Scientist: A proline juts from the start of a helix in the middle of this site, on an ArsR family transcriptional regulatory protein from bacteria.

The target sequence is: MTGGWMKPSSDGAIAEVAGYFRVLAEPTRLKILAALRGGPMSVGQVVEATAGTQANVSKHLQILLDAGMVSRRAQGTSAIYTIIDPLIFALCEQVCDTLAERLEAQAAERASRLRSAVR

The starting minibinder, two helices joined by a loop, is: GLEEKLARLKRNLARARRRYARQVAYAERLKAWALEYADVEPDDVRAIFAASRRNIRALFKGKEASLLRQIREVEEAL

Structure prediction before any mutation:
Amino acid sequence: MTGGWMKPSSDGAIAEVAGYFRVLAEPTRLKILAALRGGPMSVGQVVEATAGTQANVSKHLQILLDAGMVSRRAQGTSAIYTIIDPLIFALCEQVCDTLAERLEAQAAERASRLRSAVR
Amino acid sequence: GLEEKLARLKRNLARARRRYARQVAYAERLKAWALEYADVEPDDVRAIFAASRRNIRALFKGKEASLLRQIREVEEAL
Repeated sequence: MTGGWMKPSSDGAIAEVAGYFRVLAEPTRLKILAALRGGPMSVGQVVEATAGTQANVSKHLQILLDAGMVSRRAQGTSAIYTIIDPLIFALCEQVCDTLAERLEAQAAERASRLRSAVR
Repeated sequence: GLEEKLARLKRNLARARRRYARQVAYAERLKAWALEYADVEPDDVRAIFAASRRNIRALFKGKEASLLRQIREVEEAL
């Protein structure tokens, strides 16, 4: 984006963006990603970290794998998952900060109006 | 008032700068883990992370510019 413009231009790109956010719009998958943020993990380690079931965690890990957000590698008798898309955390953190800033500004404005009404 | 808003904007700017620094450091750690553990060719890992680093920087620069503009506007109103 330069000086005040950018032109998105592709139906394929729009569909890919929608799919990306659809994968992220699941609390269980966000919990799994939060666990993997601390480093590579086996399915069992993710199950323990998320207090999930193995079946549900495995299903969501496959979805994350198919979306290219994690990678899987055999290591001995275990499959080890690791995050391969650092952009997801940058996006989530920016959204969280922006929402917090908005709530803080709204609270400050509301408090000011209440103080003015009391005189 | 405007002084309280200015202080808040400056705190938000400092927070955004610290967040960016942590994100860059974390991306390097993730790259190291991916090079060791991911079933992906090393050159592909490097390309993925280079692209992600550019996007992380762009997110930060957009936020920084927005906050600096808002700070400028409040300072001019004071």

What kind of evidence do we have?

Colleague: Every structure and every change in binding is a computer prediction, and none is measured.

Scientist: The first trial is I48R, in the binder's second helix, where Ile48 rests against target Ile84. What happens?

Colleague: It is predicted to stabilize the complex and becomes the working design. Arg48 hydrogen-bonds to the backbone of target Gly68, though binder Val40 loses touch with target Ile84. The longer reach may help, or the position may prefer a side chain that doesn't branch near the backbone.

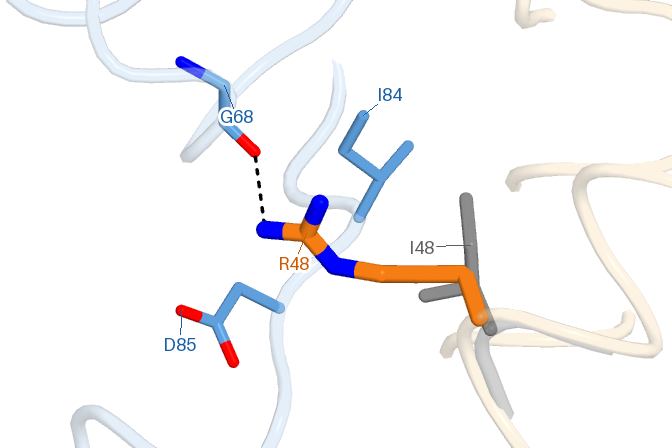
I48R, with the old side chain gray, the new one orange, and target Gly68, Ile84 and Asp85 blue. In every panel, a dashed line is a polar contact in that particular model; only those that persist from model to model count as bonds in the text.

Scientist: In the first helix, binder Tyr26 lies against target Arg37 and Phe89 and hydrogen-bonds to that arginine's backbone. What about Y26E?

Colleague: The prediction is a more stable complex, so the working design keeps it. Glu26 forms a salt bridge with target Arg37, and binder Ser52 gains a hydrogen bond to target Asp85. Pairing with the arginine's charge seems worth more than covering it with a ring.

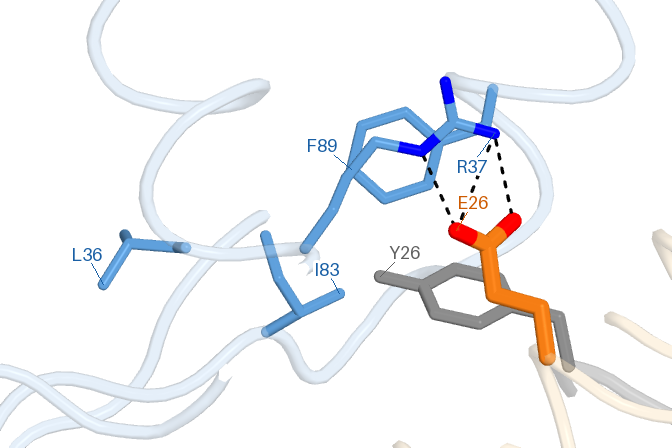
Y26E beside target Arg37, Ile83 and Phe89.

Scientist: Binder Arg48 now leans on target Ile84. How does R48F fare?

Colleague: It is predicted to destabilize the complex greatly, and Arg48 stays. The binder can't be placed reliably, so there are no contacts to explain the result.

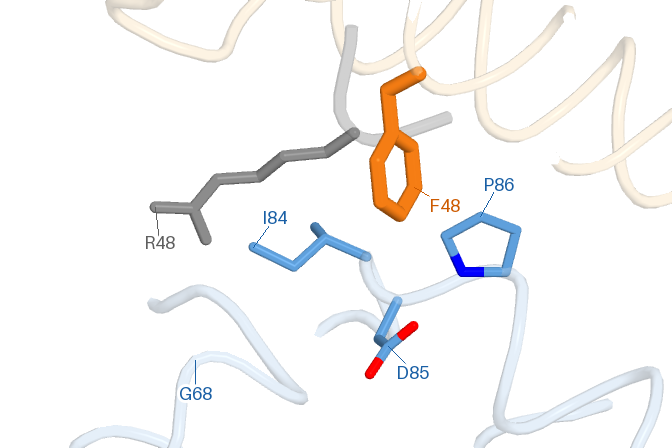
R48F with target Gly68, Ile84, Asp85 and Pro86.

Scientist: Leu59, on the binder's second helix, covers target Ala90 and Leu91. What does L59T do?

Colleague: It destabilizes the modelled complex and is dropped. Thr59 only grazes target Gln94. Threonine is probably too short and polar to cover that nonpolar patch.

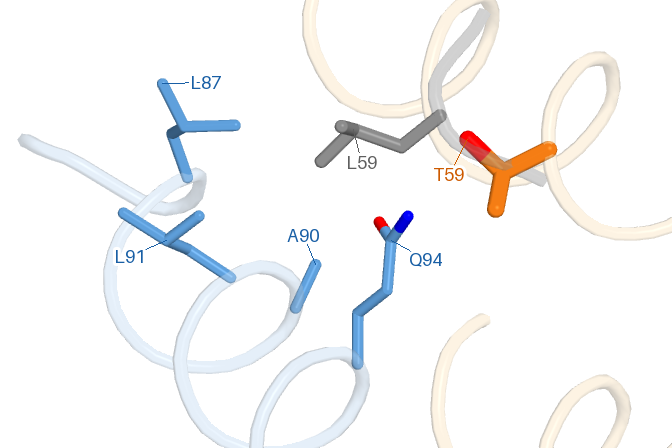
L59T near target Ala90, Leu91 and Gln94.

Scientist: And F49M, where binder Phe49 sits against target Ile84 and Pro86?

Colleague: Predicted stability is about the same, so Phe49 stays. Methionine reaches the same target residues, suggesting that hydrophobic bulk matters here more than an aromatic ring.

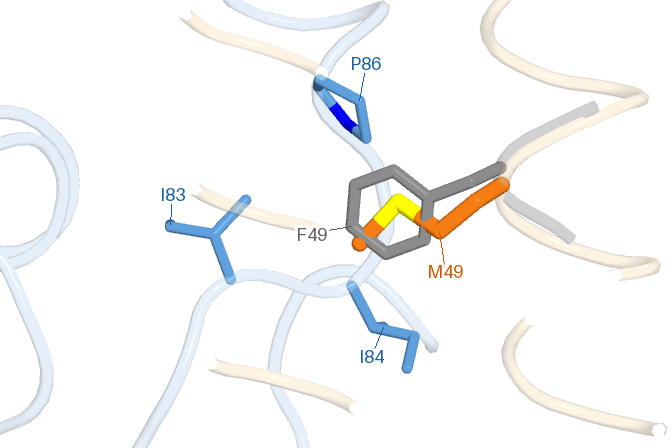
F49M with target Ile83, Ile84 and Pro86.

Scientist: R8Y/E26Y changes binder Arg8, which touches target Glu104 and Ala105, and binder Glu26, which pairs with target Arg37. What is the outcome?

Colleague: A large predicted destabilization, and neither mutation is kept. Tyr8 only brushes target Glu101, while Tyr26 recovers its original contacts in place of the salt bridge. That reversal probably contributes, given the Y26E result, but this trial can't apportion the loss.

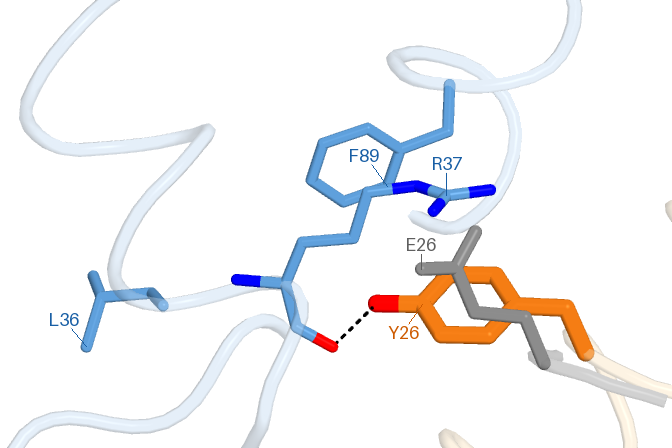
E26Y beside target Leu36, Arg37 and Phe89.

Scientist: Binder Arg19 lies along target Glu93, hydrogen-bonds to Gln94 and forms a salt bridge with Asp97. Ala38, in the binder's loop, skims target Ser71, Arg73, Thr82 and Ile84. What of R19K/A38W?

Colleague: Together they are predicted to destabilize the complex severely, and both are dropped. Lys19 keeps the salt bridge but loses the hydrogen bond. Trp38 presses on target Ser71 and Ile84, while binder Asp39 loses its hold on target Ser71 and Arg73. The bulky ring may displace the loop, though neither mutation is isolated.

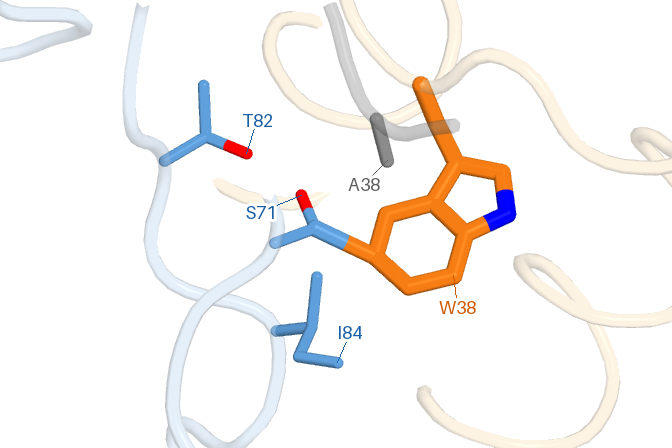
A38W with target Ser71, Thr82 and Ile84.

Scientist: What about R8Y alone, replacing the binder arginine that touches target Glu104 and Ala105?

Colleague: The complex is predicted to be less stable, so Arg8 remains. Tyr8 makes only glancing contact with target Glu101 and Glu104. A flexible, positive side chain probably suits this acidic stretch better.

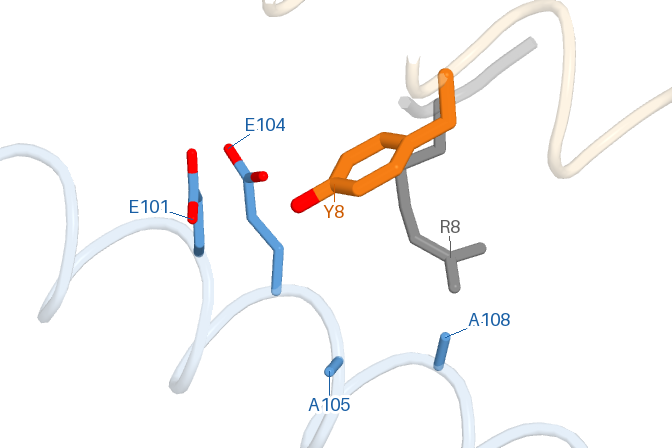
R8Y near target Glu101, Glu104 and Ala105.

Scientist: Binder Glu36 has a backbone hydrogen bond to target Arg73, and binder Ile56 nestles among target Pro86, Leu87 and Ala90. How does E36I/I56K do?

Colleague: It strongly destabilizes the computed complex and is set aside. Ile36 hardly reaches target Arg73, and Lys56 just skims target Pro86 and Ala90. Putting a charge on that nonpolar surface is a plausible cause, but either mutation could contribute.

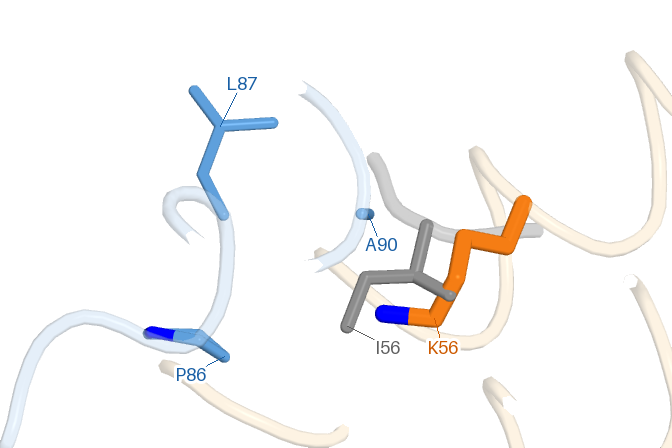
I56K with target Pro86, Leu87 and Ala90.

Scientist: Take Q23M/L59V. Binder Gln23 touches target Ala90 and hydrogen-bonds to Glu93, while binder Leu59 covers target Ala90 and Leu91.

Colleague: That pair is predicted to destabilize the complex, so the working design stands. Met23 touches both of the glutamine's partners without the hydrogen bond, and Val59 only brushes target Gln94. Valine's lost packing resembles threonine's, though the missing hydrogen bond may matter too.

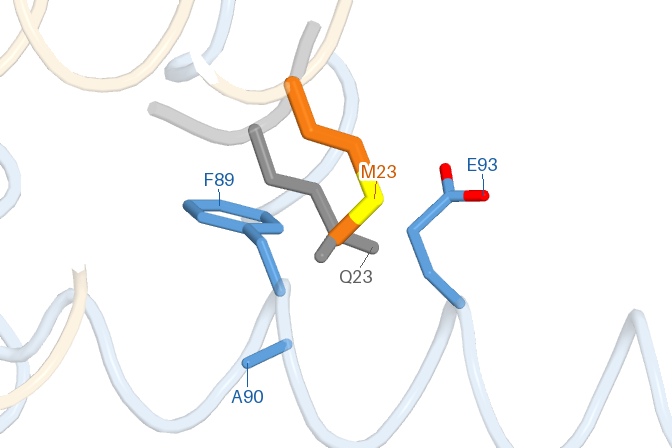
Q23M beside target Phe89, Ala90 and Glu93.

Scientist: I56L swaps the binder isoleucine on target Pro86, Leu87 and Ala90 for its isomer. What follows?

Colleague: Predicted stability falls, and Ile56 stays. Leu56 retains only a light touch on target Ala90, and binder Gln23 and Ala27 lose packing as well. Since both isomers are hydrophobic, the likely difference is how their branching fits the surface.

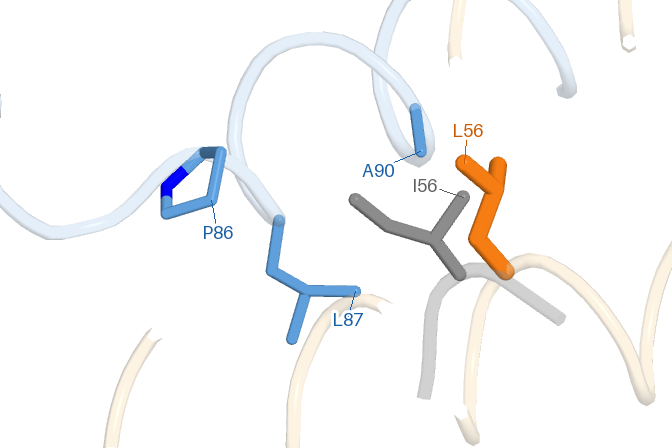
I56L with target Pro86, Leu87 and Ala90.

Scientist: And E26M, at the binder glutamate paired with target Arg37?

Colleague: It is predicted to destabilize the complex and isn't kept. Met26 lies against target Arg37 and Phe89, but the salt bridge is gone, as is the hydrogen bond from binder Ser52 to target Asp85. Methionine and tyrosine both trail glutamate, which points to the charge.

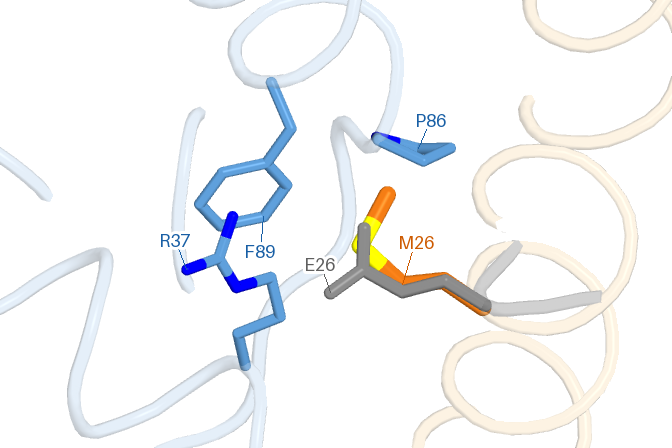
E26M near target Arg37, Pro86 and Phe89.

Scientist: Binder Arg11, in the first helix, has no consistent target contact in the working design. What does R11K do?

Colleague: It leaves predicted stability essentially unchanged, and Arg11 stays. Lys11 finds no lasting partner either and carries the same charge, so the target presumably sees little difference.

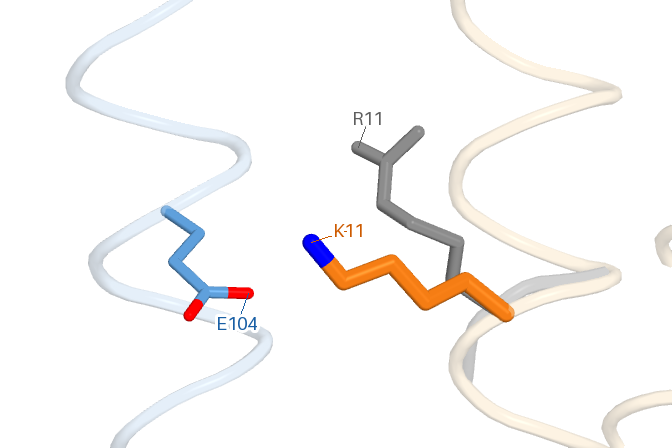
R11K with target Glu104.

Scientist: R19H/L30M changes binder Arg19, on target Glu93, Gln94 and Asp97, and binder Leu30, on target Ile83 and Phe89. How does it compare?

Colleague: The computed complex is about as stable, and neither mutation is adopted. His19 makes just a hydrogen bond to target Asp97, while Met30 adds target Arg37 and Pro86 to the leucine's contacts. Both may be tolerated, or a gain may offset a loss.

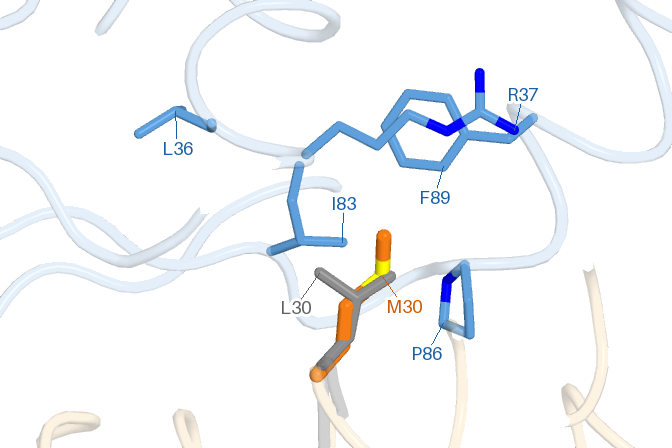
L30M among target Arg37, Ile83, Pro86 and Phe89.

Scientist: Binder Asn12, in the first helix, touches target Glu101, and binder Val40, in the loop, currently meets target Ile84. What about N12W/V40M?

Colleague: The pair is predicted to stabilize the complex, and both join the working design. Trp12 spreads over target Glu101 and Glu104, hydrogen-bonding to the latter, which also gains a salt bridge from binder Arg15. Met40 still meets target Ile84. The ring's broader coverage may help, but the two mutations' effects can't be separated.

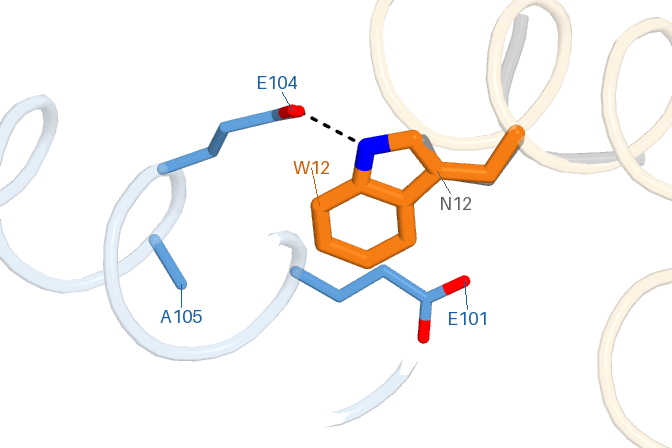
N12W beside target Glu101, Glu104 and Ala105.

Scientist: With that tryptophan lying across target Glu101 and Glu104, what does W12Y do?

Colleague: Predicted stability holds level, so Trp12 stays. Tyr12 reproduces the packing and the hydrogen bond, suggesting that either ring with a hydrogen-bond donor can serve.

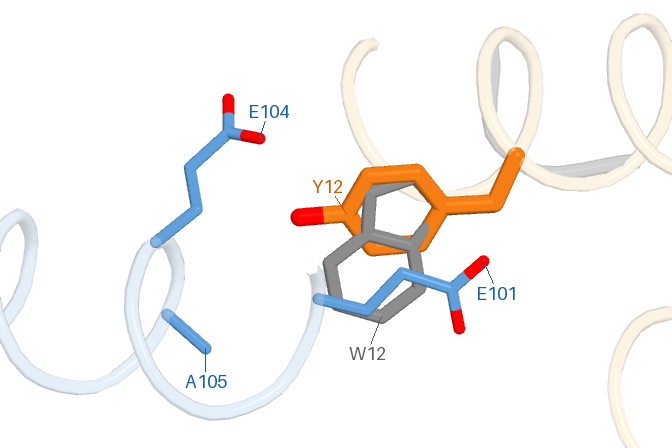
W12Y with target Glu101, Glu104 and Ala105.

Scientist: Binder Ala34, in the first helix, lightly contacts target Thr82, Ile83 and Ile84, and binder Leu59 still covers target Ala90 and Leu91. How does A34I/L59F fare?

Colleague: It is expected to destabilize the complex sharply, and both are dropped. Ile34 settles against target Ile83 and Ile84, but Phe59 leaves the leucine's patch for target Gln94, and binder Ala27, Asp39 and Arg48 lose contacts. Extra bulk at either position may shift the binder.

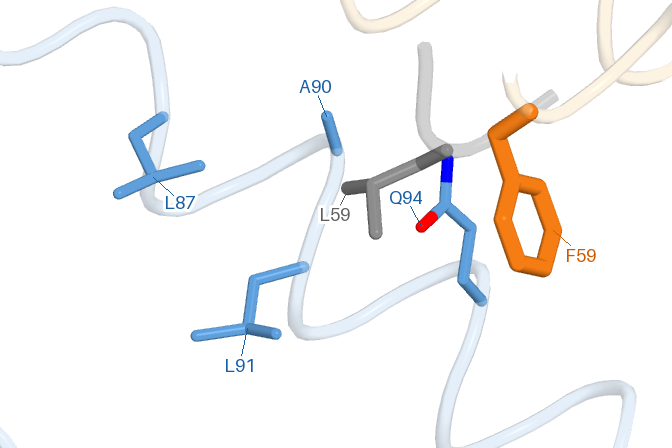
L59F near target Ala90, Leu91 and Gln94.

Scientist: Binder Arg48 now both touches target Ile84 and hydrogen-bonds to the backbone of target Gly68. What happens with R48L?

Colleague: There is no real change in predicted stability, and Arg48 remains. Leu48 keeps only the contact with target Ile84, so the hydrogen bond looks dispensable here. Shape may be what separates arginine and leucine from isoleucine and phenylalanine, although the surrounding design differs between those trials.

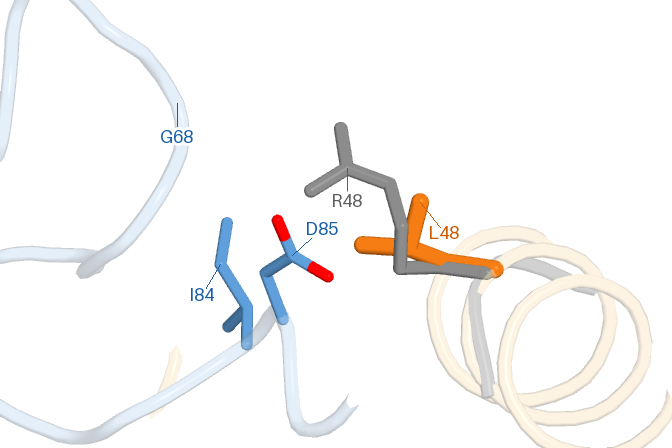
R48L with target Gly68, Ile84 and Asp85.

Scientist: And E36A, where binder Glu36 now only grazes target Arg73?

Colleague: It is neutral in the prediction, so Glu36 stays. Ala36 has no regular target contact, and there was probably little to lose. That hints that I56K was the costlier half of E36I/I56K, without proving it.

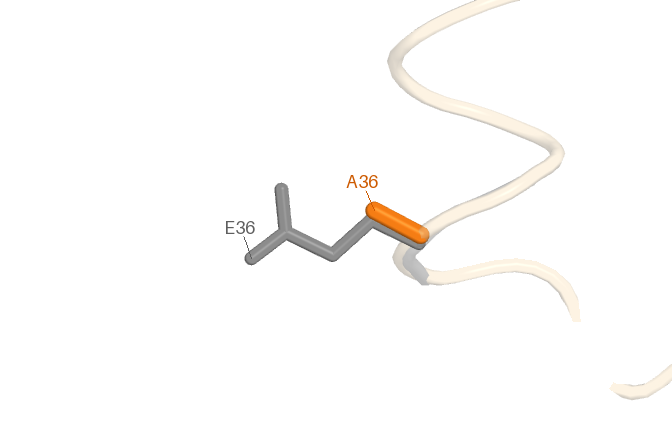
E36A, with no target residue close enough to be drawn.

Scientist: Which design ranks highest overall?

Colleague: The one carrying Y26E/I48R together with N12W/V40M, whose complex is predicted to be far more stable than the starting one, with a confidently modelled interface.

Its sequence is: GLEEKLARLKRWLARARRRYARQVAEAERLKAWALEYADMEPDDVRARFAASRRNIRALFKGKEASLLRQIREVEEAL

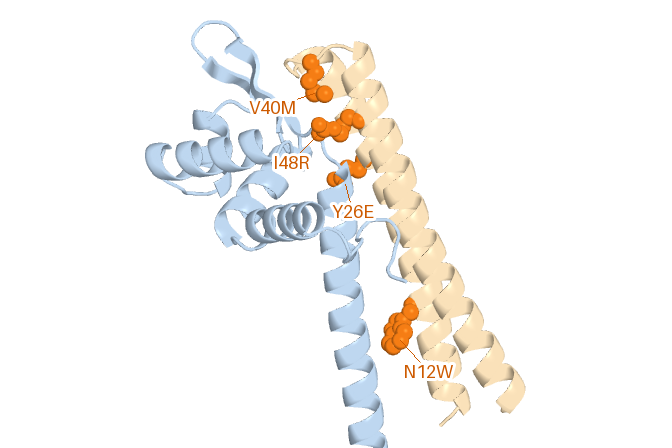
The whole final complex, with the target pale blue, the binder pale orange and the side chains changed by N12W/Y26E/V40M/I48R as orange spheres.

Scientist: So what does this target want from a binder?

Colleague: The predictions favor a closely fitted hydrophobic center around target Pro86, running from Ile83 to Leu91. Binder Leu30, Phe49, Ile56 and Leu59 cover it. Isoleucine is preferred at 56 and leucine at 59, while 49 also accepts methionine. Beside them, binder position 48 takes arginine or leucine against target Ile84.

Around that center, they favor complementary polar groups. Binder Glu26 pairs with target Arg37, while binder Arg8, Arg15, Arg19 and Gln23 face the target's acidic helix from Glu93 to Glu104. Tryptophan or tyrosine fits at binder position 12, at least alongside Met40.

They disfavor, in the binder, tyrosine at 8, tyrosine or methionine at 26, phenylalanine at 48, leucine at 56 and threonine at 59. The paired mutations add less certain warnings against a charge at 56, valine or phenylalanine at 59, and extra bulk at 34 or 38.